# Designing a minibinder against 65-kDa microtubule-associated protein 5

The binder covers a largely hydrophobic surface formed by two target helices and the loop between them, with a few polar and charged side chains among the nonpolar ones. The target is 65-kDa microtubule-associated protein 5 from Malvoideae, possibly just one domain of it.

Target sequence: MTTLPPSLSPSTTLPPSLSPSRSQTTCASLLQELQIIWDEIGESDGERDNMLLELEQECLNIYRRKAEMTRKCKTDLHNSLAQFESEIAKMVSSLGEHSFSFSRVCSIFFSLSNIVIVMEL

The starting design is a 66-residue minibinder with two helices: GLSDEEFDQALERLRRLIMAAYRYVAERTGNPDVVERLAEDAEELHDELMRIREERRERRRRRRAA

Co-folded model of the target and the binder:
Amino acid sequence: MTTLPPSLSPSTTLPPSLSPSRSQTTCASLLQELQIIWDEIGESDGERDNMLLELEQECLNIYRRKAEMTRKCKTDLHNSLAQFESEIAKMVSSLGEHSFSFSRVCSIFFSLSNIVIVMEL
Amino acid sequence: GLSDEEFDQALERLRRLIMAAYRYVAERTGNPDVVERLAEDAEELHDELMRIREERRERRRRRRAA
């Protein structure tokens, strides 16, 4: 009944790769394990709340740091691309009478900025 | 204007700079669709640079033949 754990039947029709029903270590599974341990040691609700708040704060700090690093990487890419574009424009300009021949080259290359913007997605 | 040698050297410097820029971006993206797009654009740019060089050489041949 509540015990018809599907894990006892050979895992059947495992939908092909769509849902590995096998348990993996997840944040939820670790939190459940933590609750079991807290129950075993009789940990108070107040202390459990404090530990969960600390855990949340550590997770938020990790996300903030990762977001900051990613934003810096994006800014560095934009700045470097702007420098490449400037150098390419200088080189094309230095070709004097030939610079007109490079209009398509510049058009294709400068669309790279749009590619970098899409990388946000 | 530029001699054939000077033009070829300038063109090669430009090609290297363009390819360095595409490599710089490709190394920093984790999106394989972006990498594929960059490779397609880089190939198109290489072909366009080769076309520019050949057109200049053809113009010079016609002028010498005249």

All structures and outcomes here are computed, not measured. Each trial mutates the template, meaning the best design so far, and is compared with it.

## Trial 1

What does L14Y do in the binder's first helix?

Prediction: The variant scores far below the template. Leu14 nestles against the target's Ile88, Met91 and Phe102, whereas the tyrosine variant has no reliable binding mode. A bulky ring with a polar hydroxyl probably fits this greasy site poorly.

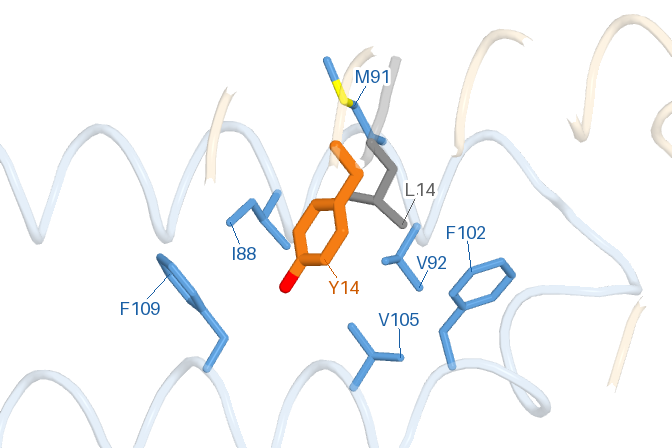
L14Y overlaid on the template's pose, with the old side chain gray, the new one orange and target residues, including Ile88, Met91 and Phe102, blue. Here and below, any dashes link polar atoms that lie close in one sampled model; the text goes by what most predictions agree on, which may be fewer bonds.

## Trial 2

How do V34I and L45V fare together in the second helix?

Prediction: The pair scores above the template. Val34 rests on the target's Met119, which Ile34 only grazes. Leu45 touches the target's Val105 and Ile108, and the shorter Val45 keeps just Ile108. These thinner contacts do not explain the gain, and neither mutation can be credited alone. Both are carried forward.

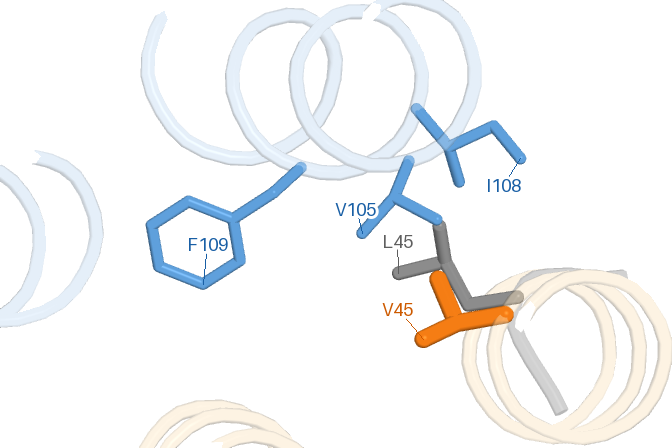
L45V beside target Val105, Ile108 and Phe109.

## Trial 3

What happens when L17G is combined with A21K?

Prediction: The score falls far below the template's, and the model cannot place the binder with confidence. In the template, Leu17 covers the target's Phe84, Glu87, Ile88 and Met91, while Ala21 sits against Phe84 and Phe109. Glycine removes a side chain and tends to loosen helices, and lysine brings a charge to aromatic rings. Either could be responsible.

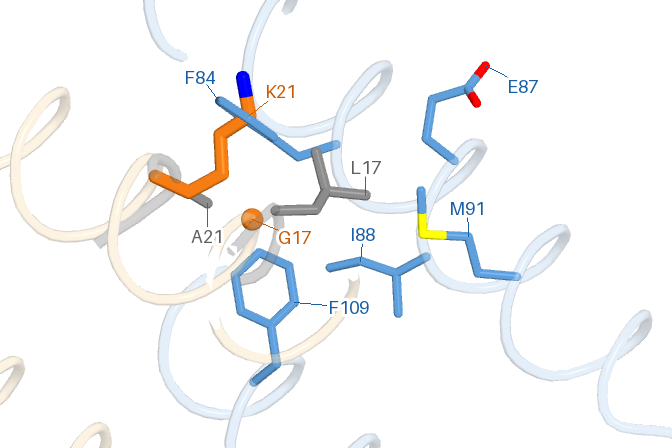
L17G and A21K overlaid on the template's pose, near target Phe84, Ile88 and Phe109.

## Trial 4

How does the design respond to F7I with I52V?

Prediction: It scores far below the template. Like Phe7, Ile7 touches the target's Leu95 and His98. Ile52 meets the target's Ser101 and Phe102, but Val52 reaches only Ser101. The binder's Leu49 also loses Phe102 and its Val25 loses Leu81, although Ile18 gains Phe109. Weaker packing around the target's loop may contribute, but the mutations are not separated here.

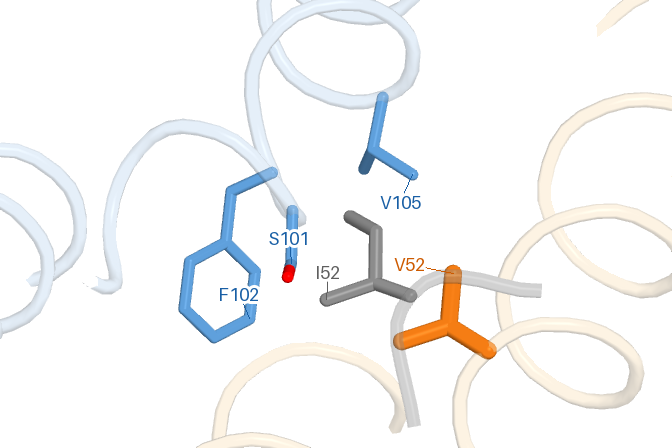
I52V beside target Ser101, Phe102 and Val105.

## Trial 5

What comes of Y24K, toward the end of the first helix?

Prediction: This variant scores above the template. Tyr24 lies against the target's Leu77, Ser80 and Phe84 and hydrogen-bonds to Ser80; Lys24 retains only packing with Ser80. Elsewhere, the binder's Ile18 gains the target's Phe109, Val25 and Thr29 gain Met119, and Leu17 loses Met91. A flexible side chain may let the helix settle differently. Y24K joins the template.

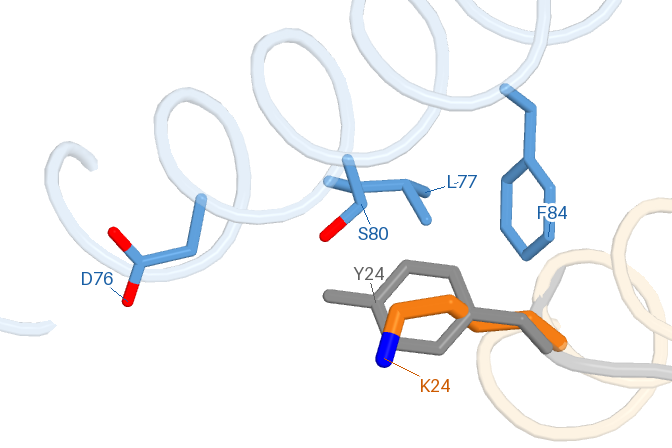
Y24K among target Asp76, Leu77, Ser80 and Phe84.

## Trial 6

Where do Y22V and I52H leave the design?

Prediction: They leave it scoring far below the template, without a dependable docked structure. Tyr22 normally leans on the target's Phe109 and Leu112, and Ile52 on Phe102. Valine offers less surface than tyrosine, and histidine is more polar than isoleucine, so either could weaken hydrophobic packing.

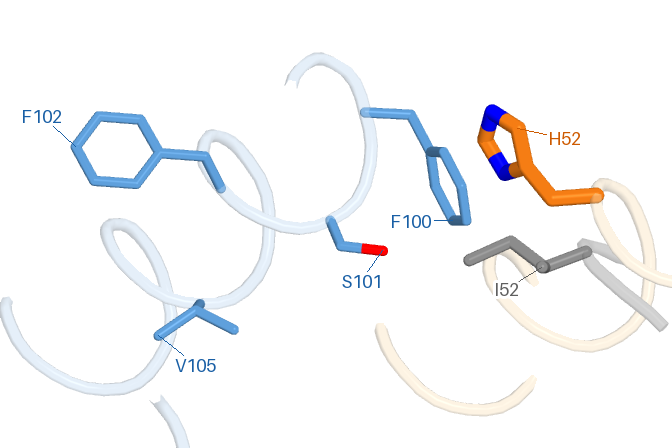
I52H near target Phe100, Ser101, Phe102 and Val105.

## Trial 7

What is the effect of V25L, which adds one carbon?

Prediction: The leucine variant scores far below the template. Val25 fits among the target's Leu112, Val116 and Met119, and with leucine the binder's placement becomes uncertain. Both side chains are hydrophobic, so the likely problem is length or shape in a tight space.

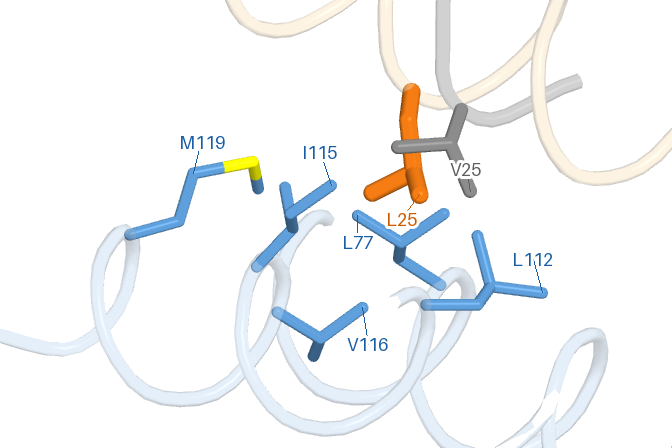
V25L among target Leu112, Ile115, Val116 and Met119.

## Trial 8

How does F7I perform on its own?

Prediction: Alone, it scores far below the template. Phe7 lies on the target's Leu95, and the variant yields no trustworthy complex. Isoleucine keeps that contact in Trial 4 yet also fares badly there, suggesting that the broad ring supplies something a smaller, branched side chain cannot. I52V need not be the cause of that earlier drop.

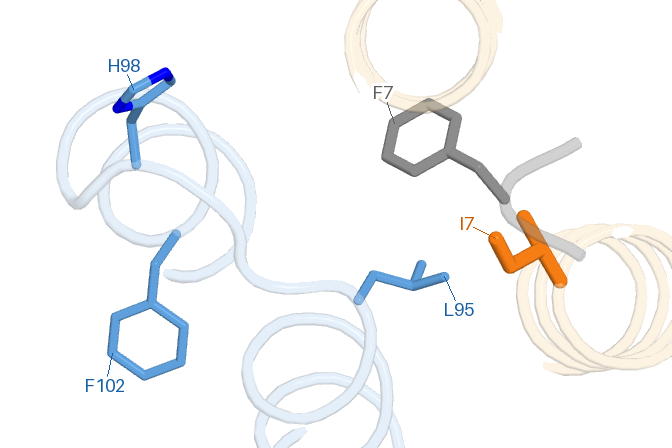
F7I near target Leu95, His98 and Phe102.

## Trial 9

What follows from pairing L14V with I52V?

Prediction: The result is a score far below the template's and no convincing binding mode. The template's Leu14 contacts the target's Ile88, Met91, Val92 and Phe102, and Ile52 also contacts Phe102. Shortening both may leave gaps. Together with Trial 1, this hints that leucine is well sized for position 14, though L14V is not isolated.

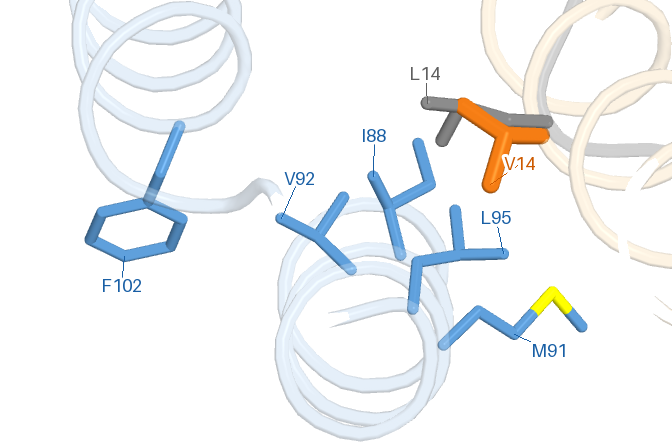
L14V facing target Ile88, Met91, Val92 and Phe102.

## Trial 10

What does the charge reversal E48K do?

Prediction: It scores far below the template. Glu48 forms a salt bridge with the target's Arg104 and packs against that residue and Val105. With lysine, the model finds no reliable arrangement, plausibly because attraction to the arginine turns into repulsion.

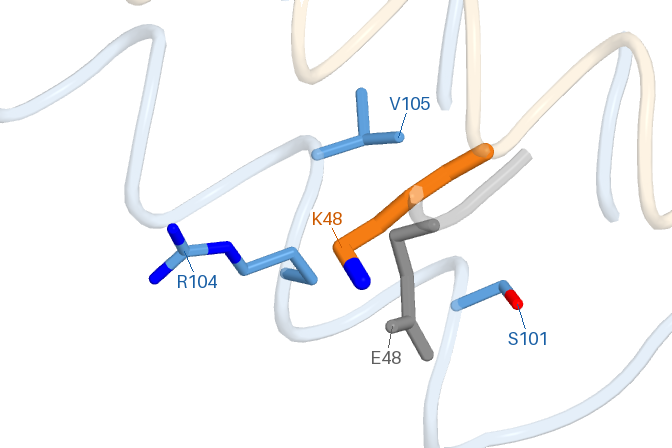
E48K beside target Ser101, Arg104 and Val105.

## Trial 11

How does A21K fare alongside L49V?

Prediction: The combination scores far below the template and cannot be docked with confidence. Ala21 tucks against the target's Phe84 and Phe109, while Leu49 touches Phe102 and Val105. Both variants containing Lys21 drop sharply, consistent with little room for a long, charged side chain. Each has a second mutation, however, and Val49 could also cost packing.

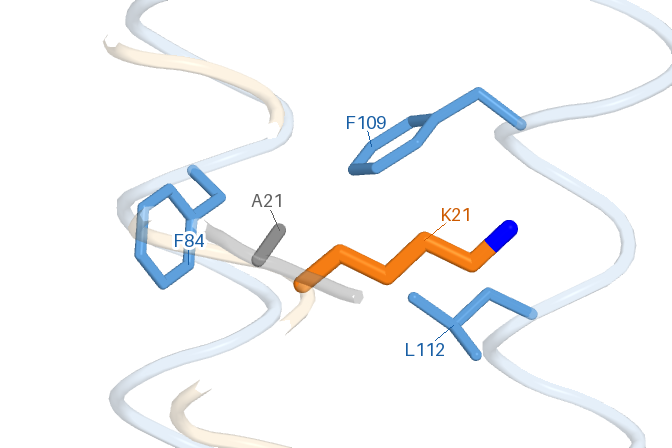
A21K overlaid on the template's pose, near target Phe84, Phe109 and Leu112.

## Trial 12

What happens with A10P and L17M in the first helix?

Prediction: This design scores far below the template, with its position on the target unresolved. Ala10 touches the target's Leu95, and Leu17 meets Phe84, Glu87 and Ile88. Proline lacks the backbone hydrogen a helix needs, making it a natural suspect, but methionine's different shape may matter too.

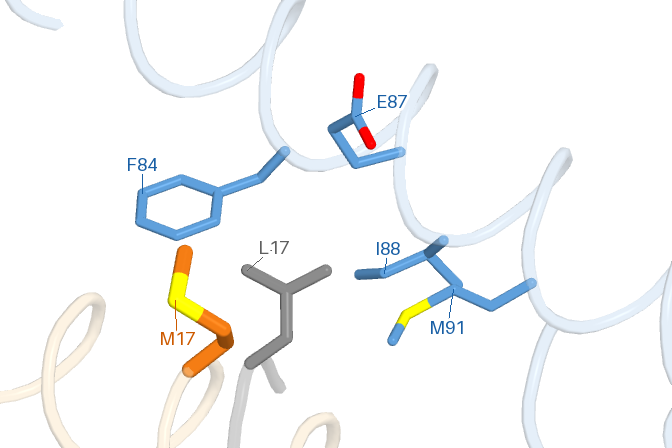
L17M overlaid on the template's pose, near target Phe84, Glu87, Ile88 and Met91.

## Trial 13

What is the effect of removing a charge with E44Q?

Prediction: The variant scores about level with the template, which stays unchanged. Glu44 makes a salt bridge with the target's Arg104 and packs against it and Ile108; Gln44 merely brushes them. This bridge appears dispensable, perhaps because the binder's Glu48 can still pair with the arginine.

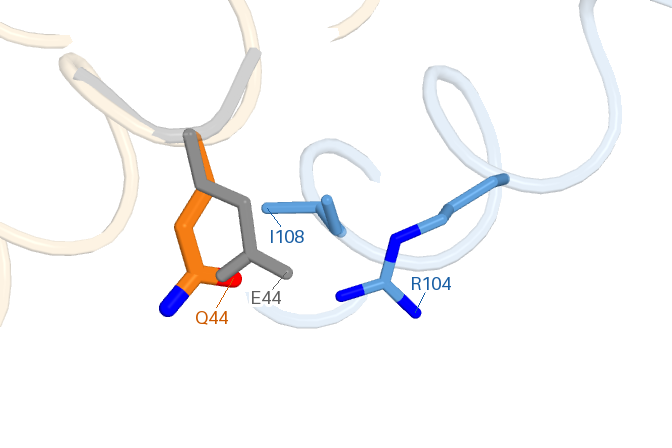
E44Q beside target Arg104 and Ile108.

## Trial 14

How does R37D affect the design?

Prediction: Its score lands far below the template's. Arg37 packs against the target's Ile115, presumably through the carbon stretch of its side chain, while Asp37 makes no lasting contact with the target. Aspartate is probably too short and polar to cover the isoleucine.

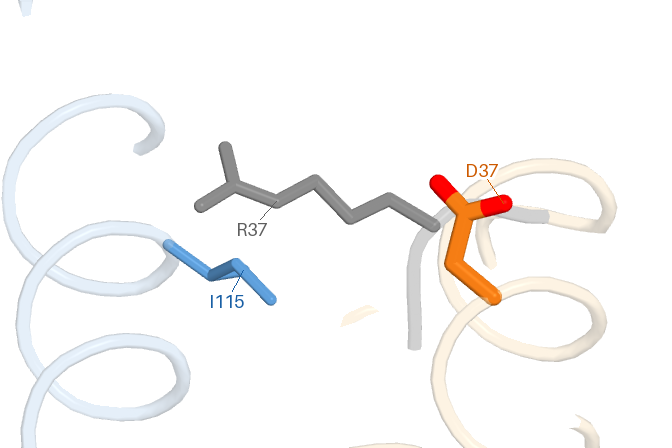
R37D near target Ile115.

## Trial 15

What does R37M do at the same position?

Prediction: Methionine scores above the template. Like arginine, it packs on the target's Ile115, and its long, uncharged side chain plausibly suits that nonpolar neighbour better. Distant contacts also change: the binder's Leu14 and Ile18 gain the target's Phe100 and Tyr22 gains Ile108, while Leu11 and Leu14 lose Phe102 and Ile18 loses Phe109. The benefit may therefore not be purely local. R37M is carried forward.

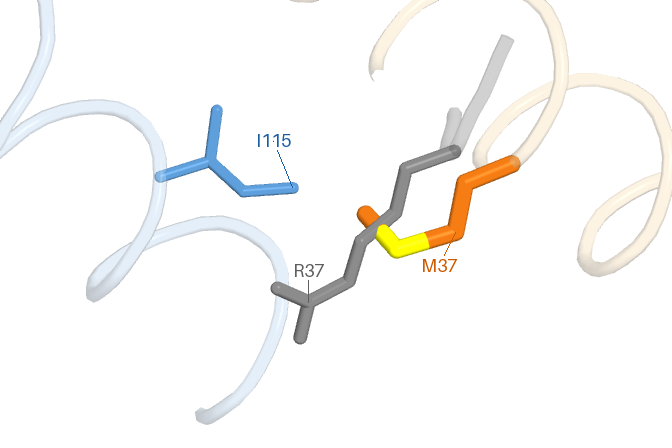
R37M near target Ile115.

## Trial 16

How does L17F fare in the middle of the first helix?

Prediction: It scores far below the template. Leu17 spans the target's Phe84, Glu87 and Ile88, but Phe17 keeps only Phe84. The binder shifts, its Leu14 losing the target's Val92 and Phe100 and its Ile18 losing Phe100. The rigid ring apparently disturbs the helix's fit. Since the paired glycine and methionine variants also drop, leucine's particular shape may matter.

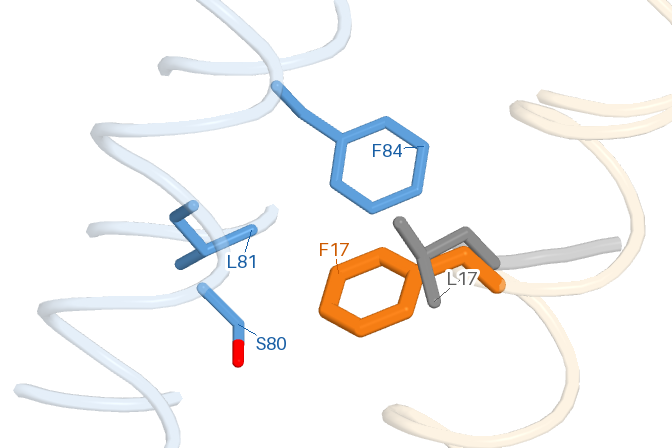
L17F with target Ser80, Leu81 and Phe84, showing the template laid onto the variant's pose.

## The overall best design

The best design comes from Trial 15 and carries Y24K, V34I, R37M and L45V. It scores far above the starting design, and its interface is predicted with confidence.

Final sequence: GLSDEEFDQALERLRRLIMAAYRKVAERTGNPDIVEMLAEDAEEVHDELMRIREERRERRRRRRAA

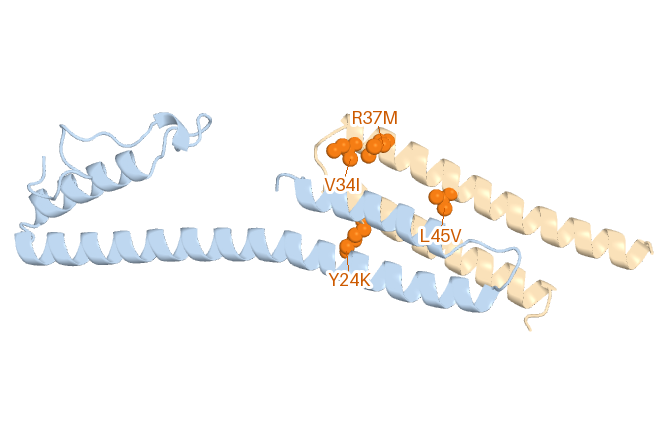
The whole final complex, with the target pale blue, the binder pale orange and side chains that differ from the start as orange spheres.

## What this target wants from a binder

The predictions favor closely fitted hydrophobic side chains along the binder's first helix: phenylalanine at 7 against the target's Leu95, leucines at 14 and 17 over the patch around Ile88, and valine at 25 by Leu112 and Val116. Ala21 and Tyr22 also line the interface and seem worth keeping, though they are only tested in paired mutations. At 24, lysine is preferred to tyrosine.

On the second helix, the predictions favor a long nonpolar side chain at 37 against the target's Ile115, and glutamate at 48 opposite Arg104. The charge at 44 appears optional. Ile34 and Val45 are supported only as a pair. Leu49 and Ile52 cover the target's Phe100 in the final model, and the evidence for keeping them also comes from paired mutations.

For predicted binding, avoid aromatic rings at binder positions 14 and 17, isoleucine at 7, leucine at 25, aspartate at 37 and lysine at 48. Lysine at 21 and proline or glycine within the first helix are also suspect. Hydrophobicity alone is not enough on this surface: in these models, even a small change of shape can carry a large cost.